# What a nanobody needs to hold a strand-and-helix face of a Microbulbifer transcriptional regulator

The surface in play is a compact patch where two neighbouring strands meet the ends of helices. It mixes small residues, which leave room for side chains to lie flat, with several arginines that make it rather basic. The target is a transcriptional regulator from Microbulbifer, and the sequence shown may be only one domain of it. The binder is a nanobody, a single antibody domain that reaches its target mainly through three loops, CDR1 to CDR3.

Target: MRLAICMMLAKYEEISFSRFKNQLQATDGHLVAQLRRLDERGYIARRKDFVERKPIACYHLTGAGREALHKHLQPLQPLISSAS
Starting nanobody: QVQLQESGGGLVQPGGSLRLSCIASGRTSSIYDMGWFRQVPGKERTFVSGIFWSSGNTYYVNSVKGRFTISRDRAKNTVYLQMNSLKPEDTAVYYCAASLRHGLGYYWGQGTQVTVSS

Predicted structure:
Amino acid sequence: MRLAICMMLAKYEEISFSRFKNQLQATDGHLVAQLRRLDERGYIARRKDFVERKPIACYHLTGAGREALHKHLQPLQPLISSAS
Amino acid sequence: QVQLQESGGGLVQPGGSLRLSCIASGRTSSIYDMGWFRQVPGKERTFVSGIFWSSGNTYYVNSVKGRFTISRDRAKNTVYLQMNSLKPEDTAVYYCAASLRHGLGYYWGQGTQVTVSS
Repeated sequence: MRLAICMMLAKYEEISFSRFKNQLQATDGHLVAQLRRLDERGYIARRKDFVERKPIACYHLTGAGREALHKHLQPLQPLISSAS
Repeated sequence: QVQLQESGGGLVQPGGSLRLSCIASGRTSSIYDMGWFRQVPGKERTFVSGIFWSSGNTYYVNSVKGRFTISRDRAKNTVYLQMNSLKPEDTAVYYCAASLRHGLGYYWGQGTQVTVSS
């Protein structure tokens, strides 16, 4: 799940909690735990925002998160380059 | 290429304060975020704090929340880490780091020693 979270943030730049929940088909508790683990490592950052005066949580990939994702994808780099 | 130069480390007593600075030079126009990591001998470098360059949004590891404050001066390409209520467990080499919007990986400074002795 954590790899999928990082790949979504690399693609879409900023993603809300509800979008993660819907696309990953995750329970609130499981998603919160995974996001907390990434946050504690400094791989993502949480930003508070408002939609129609209701608070929402949005997430961004940090530079550390981009570096960590890149290191995880290094064995796949030849396939990624040829696919583009 | 981006070059990073840290300053402000030193020796301080528990409960004391230090302010770290890091000046970025070179191709700084596309900085995505900057931040601080720290490393204790024999252990891996760990995240401390960061700031998104455009928005100014800050983020911290839990162990430093309320004690450390990161800030930036975009005109000077400088990031600061105000470290208050320092504890012996904060003793480490502190590294400045920066990422670029269009690149992968971090640029790293050479590190500055922070020592909190009881």

Residues are counted straight along each chain as shown, not by an antibody numbering scheme. On the target, the patch includes D39, E40 and R41 in a helix, G42 in a loop, I44 to R47 and H60 to T62 in strands, and G63, A64, R66 and E67 in a helix. No experiment stands behind what follows: the structures and the binding outcomes are both computed. The starting nanobody had no dependable modelled pose, so its contacts can't be listed. Each step was made on the running best, which at first is this starting design.

## 1. H102->Y/Y106->G

Both substitutions sit in the binder's CDR3: H102 became tyrosine and Y106 became glycine. The double variant was predicted to engage the target less strongly than the running best did, so the starting design stayed in place. Neither version gave a pose good enough to assign contacts. A plausible reason is the loss of the aromatic side chain at 106, since glycine has nothing to pack with. The pair was tested together, though, so H102->Y may share the blame.

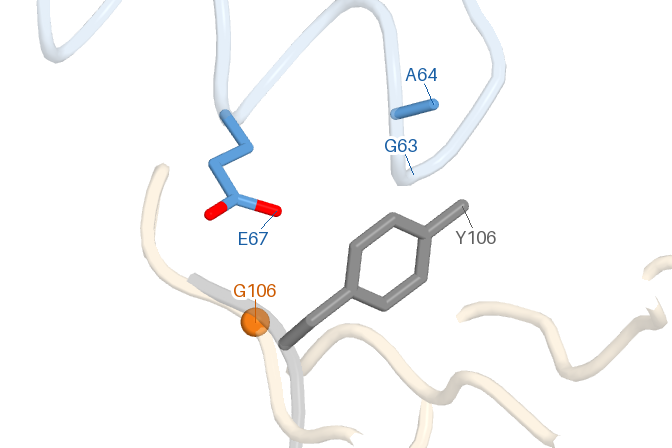
Close-up of Y106->G, with the old side chain in gray, the new one in orange and target residues G63, A64 and E67 in blue. The close-ups each come from a single predicted structure, whose polar contacts are dashed; the text counts only contacts that most of the models share.

## 2. D33->N/L100->Q

This step changed D33 in CDR1 to asparagine and L100 in CDR3 to glutamine. Introduced into the running best, the pair produced a predicted loss in binding to the target, and neither was kept. With no reliable pose before or after, contacts can't explain it. Asparagine is nearly the size of aspartate but has no negative charge, and glutamine is polar where leucine is greasy. Either change could have hurt, and this test can't separate them.

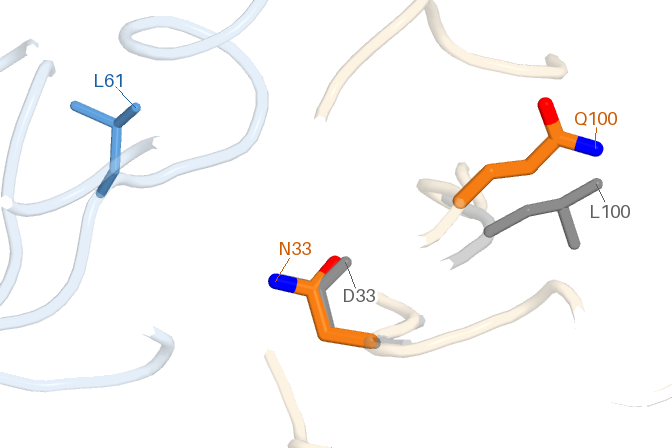
Close-up of D33->N/L100->Q, with the old binder laid onto the new pose and target residue L61 drawn.

## 3. Y59->A/S99->R

Here Y59 in CDR2 was cut back to alanine, and S99 in CDR3 was swapped for arginine. Modelled binding deteriorated versus the running best, which therefore didn't change. The contacts were again too uncertain to read. Two reasonable suspects are the lost tyrosine ring and the arrival of a long, positive side chain against a target patch already rich in arginine. The result doesn't say which mattered more.

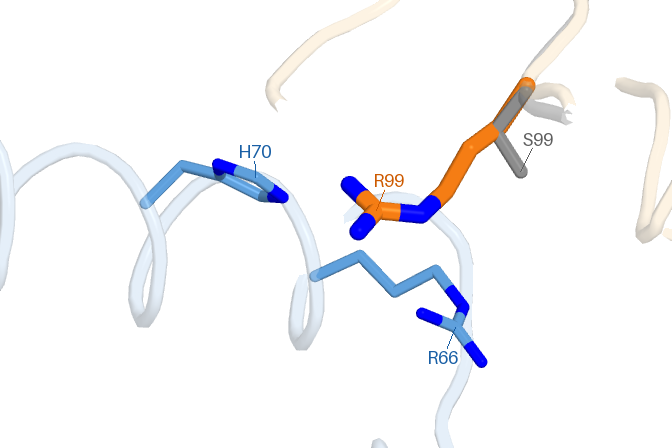
Close-up of S99->R, with the old binder laid onto the new pose and target residues R66 and H70 drawn.

## 4. Y32->I/L100->K

Y32 in CDR1 became isoleucine, and L100 in CDR3 became lysine. The predicted outcome was a loss of affinity, and both substitutions were dropped. There was no trustworthy pose on either side of the comparison. Isoleucine is still hydrophobic but lacks tyrosine's ring and hydroxyl, while lysine puts a positive charge where a greasy side chain had been. The drop may reflect either change, or both.

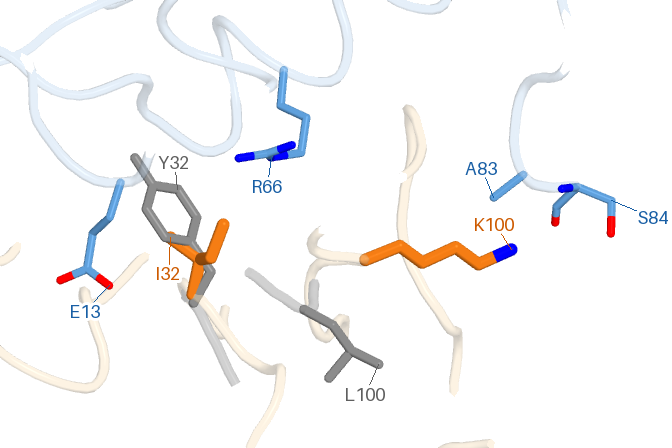
Close-up of Y32->I/L100->K, with the old binder laid onto the new pose and target residues E13, R66, A83 and S84 drawn.

## 5. F52->E

A single substitution this time: F52, in CDR2, became glutamate. The variant was predicted to engage the target less strongly than the running best did, so phenylalanine stayed. On charge alone, an acid facing a basic patch might look attractive. The likelier reading is that position 52 needs its hydrophobic bulk more than it needs a charge, though no confident contacts were available to confirm that.

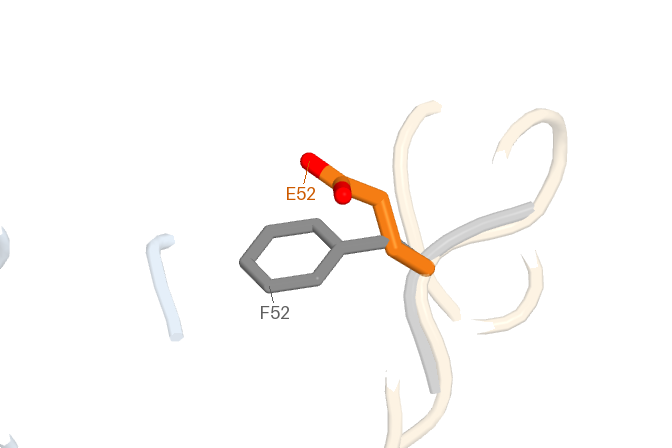
Close-up of F52->E, with the old binder laid onto the new pose and no target residue close enough to be drawn.

## 6. S99->A

S99 in CDR3 was changed to alanine, with nothing else altered. Introduced into the running best, it produced a predicted loss in binding to the target, and serine was retained. The two residues are close in size, so the main difference is the missing hydroxyl. That may be what cost binding, but the models placed neither version well enough to show what the hydroxyl was doing.

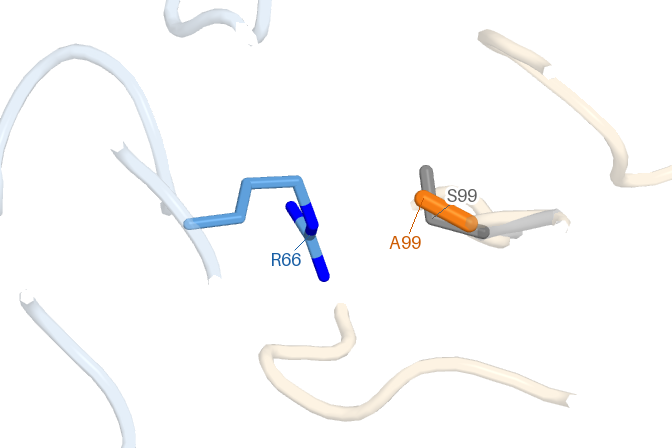
Close-up of S99->A, with the old binder laid onto the new pose and target residue R66 drawn.

## 7. Y32->N/G103->R

Y32 in CDR1 became asparagine, and G103 in CDR3 became arginine. Computed binding deteriorated versus the running best, and neither substitution was carried forward. No firm contacts existed to compare. Asparagine is polar but small and has no ring. Arginine replaces the most flexible residue with a bulky, positive one. Either could plausibly do harm, and they weren't tested apart.

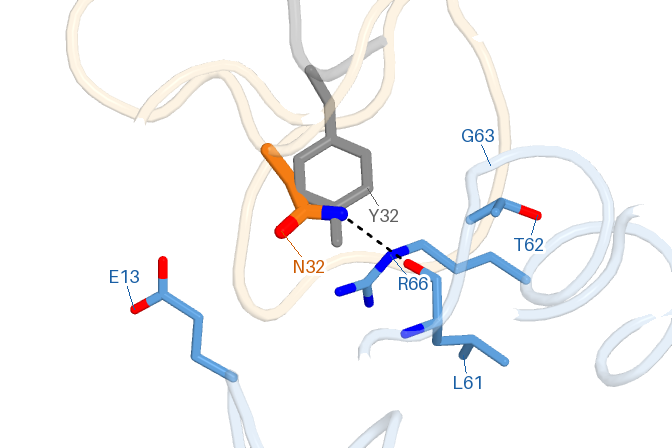
Close-up of Y32->N, with target residues E13, L61, T62, G63 and R66 drawn.

## 8. R101->F

R101 in CDR3 was replaced by phenylalanine on its own. The predicted outcome was a loss of affinity, so arginine remained. The swap trades a long, charged side chain for a greasy ring. That lost charge is a possible cause, but it's a tentative one, because the pose was too uncertain to show a partner for R101.

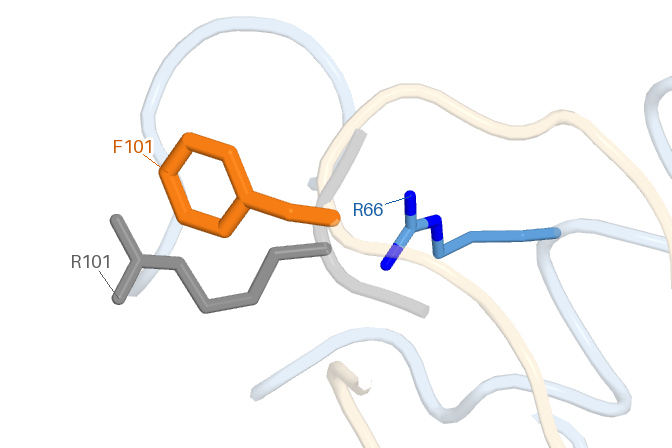
Close-up of R101->F, with target residue R66 drawn.

## 9. Y32->Q

Y32 in CDR1 was changed to glutamine, alone. The variant was predicted to engage the target less strongly than the running best did, and tyrosine was kept. Glutamine can hydrogen-bond but has no aromatic ring, so polarity by itself seems not to replace what tyrosine offers here. Because this was a lone substitution, the loss belongs to position 32, even though no dependable contacts show how it arose.

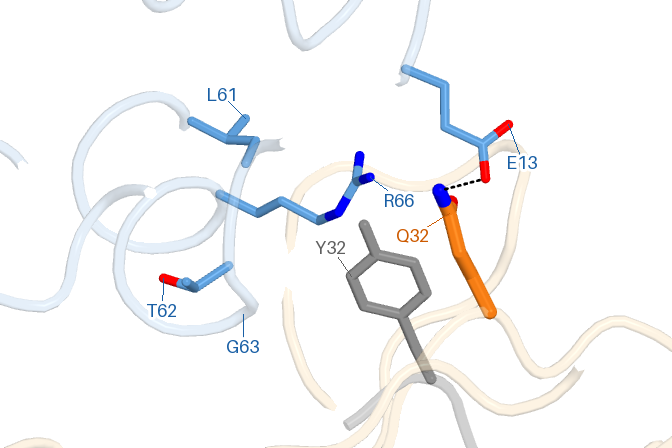
Close-up of Y32->Q, with target residues E13, L61, T62, G63 and R66 drawn.

## 10. F52->I

F52 in CDR2 became isoleucine. This single change produced a predicted loss in binding when introduced into the running best, which stayed as it was. Isoleucine is hydrophobic, so greasiness alone doesn't appear to be enough. The broad, flat ring of phenylalanine probably matters too. As before, that rests on side-chain chemistry and not on a resolved set of contacts.

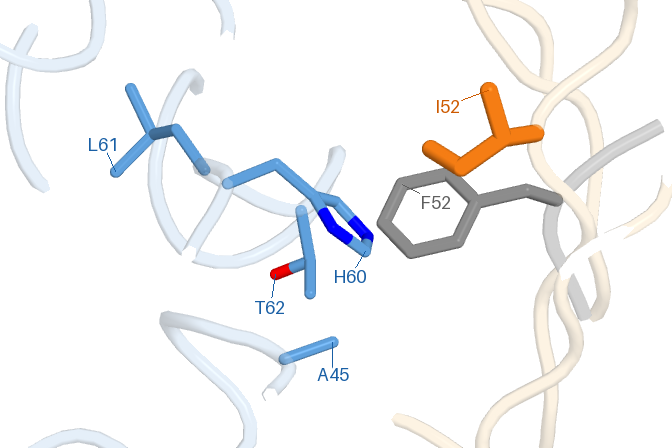
Close-up of F52->I, with target residues A45, H60, L61 and T62 drawn.

## 11. Y32->G/Y106->N

Y32 in CDR1 became glycine, and Y106 in CDR3 became asparagine. Modelled binding deteriorated versus the running best, and both tyrosines stayed. The step removed two aromatic rings at once, which is the simplest explanation for the loss. It can't show how much each ring contributed, and the poses were too unsure to help.

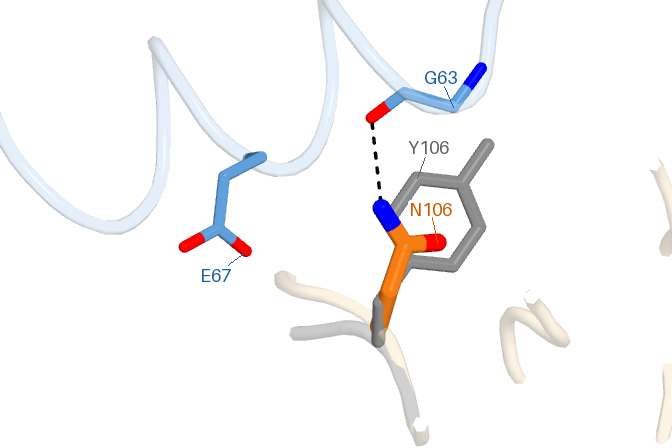
Close-up of Y106->N, with the old binder laid onto the new pose and target residues G63 and E67 drawn.

## 12. S99->D/R101->G

Both substitutions fall in CDR3: S99 became aspartate, and R101 became glycine. The predicted outcome was a loss of affinity, leaving the starting design as the running best. Together they make the loop more negative, which might have been expected to suit a basic patch. It evidently didn't help in the model. Losing the arginine side chain may be part of the reason, but no reliable contacts back that up.

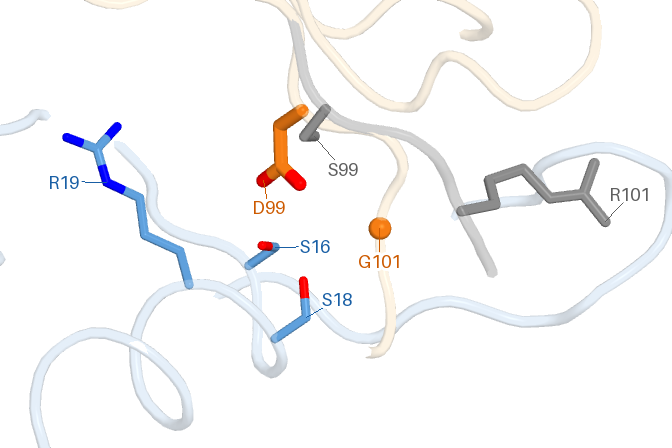
Close-up of S99->D/R101->G, with the old binder laid onto the new pose and target residues S16, S18 and R19 drawn.

## 13. S54->N/N57->L

Two CDR2 positions changed: S54 became asparagine, and N57 became leucine. The variant was predicted to engage the target far more strongly than the running best did. It became the new running best, carrying both substitutions. Its pose could be read: L57 lay against the target's R47 and H60, while N54 had no lasting contact. Leucine probably helps by giving a hydrophobic surface to the non-polar parts of those side chains. The contacts point to L57, but the two were never separated, so N54 can't be ruled out as a contributor.

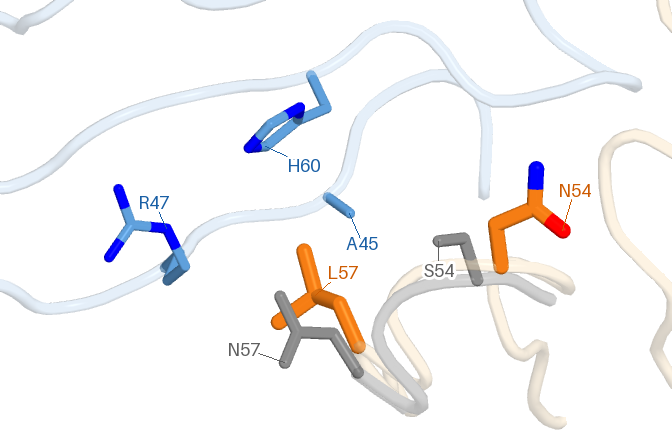
Close-up of S54->N/N57->L, with target residues A45, R47 and H60 drawn.

## 14. Y106->F

Y106 in CDR3 became phenylalanine, a change that removes only the hydroxyl. Introduced into the running best, it produced a clear predicted gain in binding to the target, and it was carried forward. The tyrosine had rested on the target's G63 and A64; the phenylalanine kept both and also touched E67. Elsewhere the model lost some contacts with the target's R66: packing by Y32, and hydrogen bonds from the backbone of L100 and R101. The gain came despite those losses, perhaps because a purely hydrophobic ring settles better against the small residues G63 and A64.

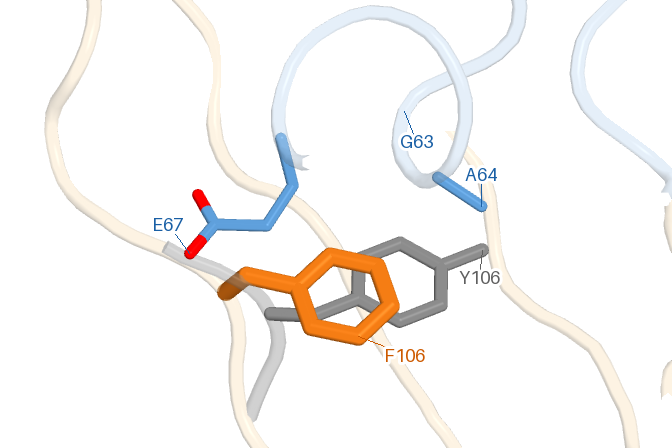
Close-up of Y106->F, with target residues G63, A64 and E67 drawn.

## 15. L57->S/Y59->Q

This step changed two CDR2 residues: L57 became serine, and Y59 became glutamine. Computed binding deteriorated sharply versus the running best, so leucine and tyrosine stayed. L57 had packed against the target's R47, and S57 held no steady contact. Y59 had packed on A45 and T62. Q59 kept A45, lost T62, and gained hydrogen bonds to D39 and to the backbone of I44. The new hydrogen bonds evidently didn't make up for the hydrophobic and aromatic surface given up, though the pair doesn't show which loss weighed more.

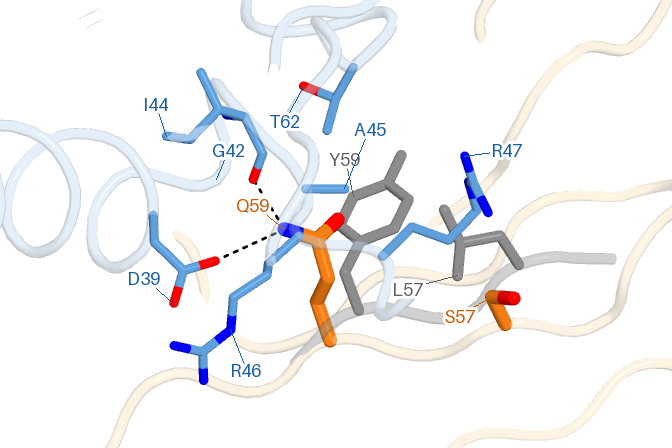
Close-up of L57->S/Y59->Q, with target residues D39, G42, I44, A45, R46, R47 and T62 drawn.

## 16. Y32->H/S55->G

Y32 in CDR1 became histidine, and S55 in CDR2 became glycine. The predicted outcome was a clear gain of affinity, and both substitutions joined the running best. The contacts don't explain it. Y32 had hydrogen-bonded to the backbone of the target's L61 and packed on T62 and G63, whereas H32 kept only T62. Position 55 had no steady contact before or after. Histidine does retain an aromatic ring, which may be why it was tolerated, but the source of the gain remains open.

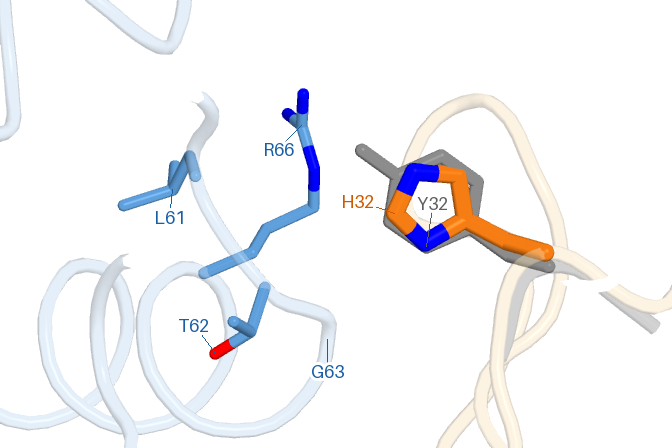
Close-up of Y32->H, with target residues L61, T62, G63 and R66 drawn.

## The final design

The last running best is the overall best, predicted to bind far more strongly than the starting nanobody. It carries Y32->H, S54->N, S55->G, N57->L and Y106->F. Its modelled interface deserves moderate confidence, no more.

Final nanobody: QVQLQESGGGLVQPGGSLRLSCIASGRTSSIHDMGWFRQVPGKERTFVSGIFWNGGLTYYVNSVKGRFTISRDRAKNTVYLQMNSLKPEDTAVYYCAASLRHGLGFYWGQGTQVTVSS

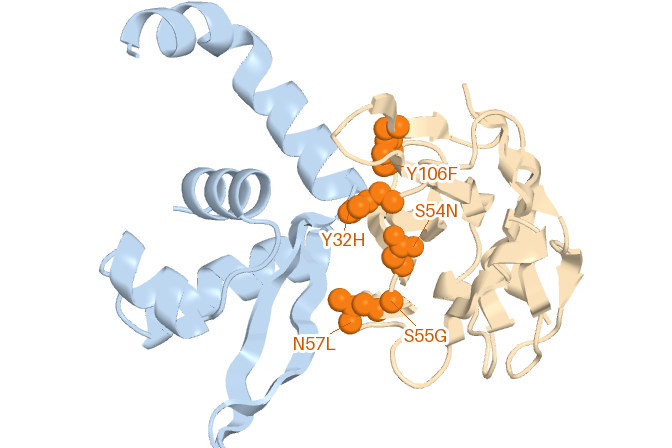
The whole final complex, with the target in pale blue, the binder in pale orange and the side chains that differ from the start as orange spheres.

## What this target wants from a binder

The predictions favor a mostly hydrophobic and aromatic contact surface, centred on CDR2 and supported by CDR1 and CDR3.

In CDR2, F52 packs on the target's A45, H60 and T62. Keep the phenylalanine: glutamate and isoleucine were each predicted to be worse on their own. Position 57 favors leucine, which lies on A45 and R47, although both tests there included a second substitution. Y59 packs on A45 and T62; alanine and glutamine both came out worse, again in pairs, so tyrosine is the safer choice.

In CDR3, position 106 wants an aromatic ring against G63, A64 and E67, and phenylalanine was predicted to beat tyrosine. Glycine and asparagine fared worse there, each alongside another change. S99 touches G63 and is best left as serine: alanine lost on its own, while arginine and aspartate lost in pairs. R101 is also worth keeping, given the loss with phenylalanine alone, though its role is unclear.

In CDR1, D33 hydrogen-bonds to the backbone of G63, a good reason to keep it, although its only test was a paired one. Position 32 seems to want a ring. Glutamine lost alone, and isoleucine, asparagine and glycine lost in pairs. Histidine appeared in a winning pair, so it's a promising choice but not a proven one. The framework residue F47, resting on R41 and G42, was never varied.

What to avoid is trading these hydrophobic or aromatic side chains for small or polar ones, even when new hydrogen bonds appear in return. Nor do the predictions support adding charge simply because the patch is basic: both acidic substitutions tried, at 52 and 99, came out worse, the second of them in a pair.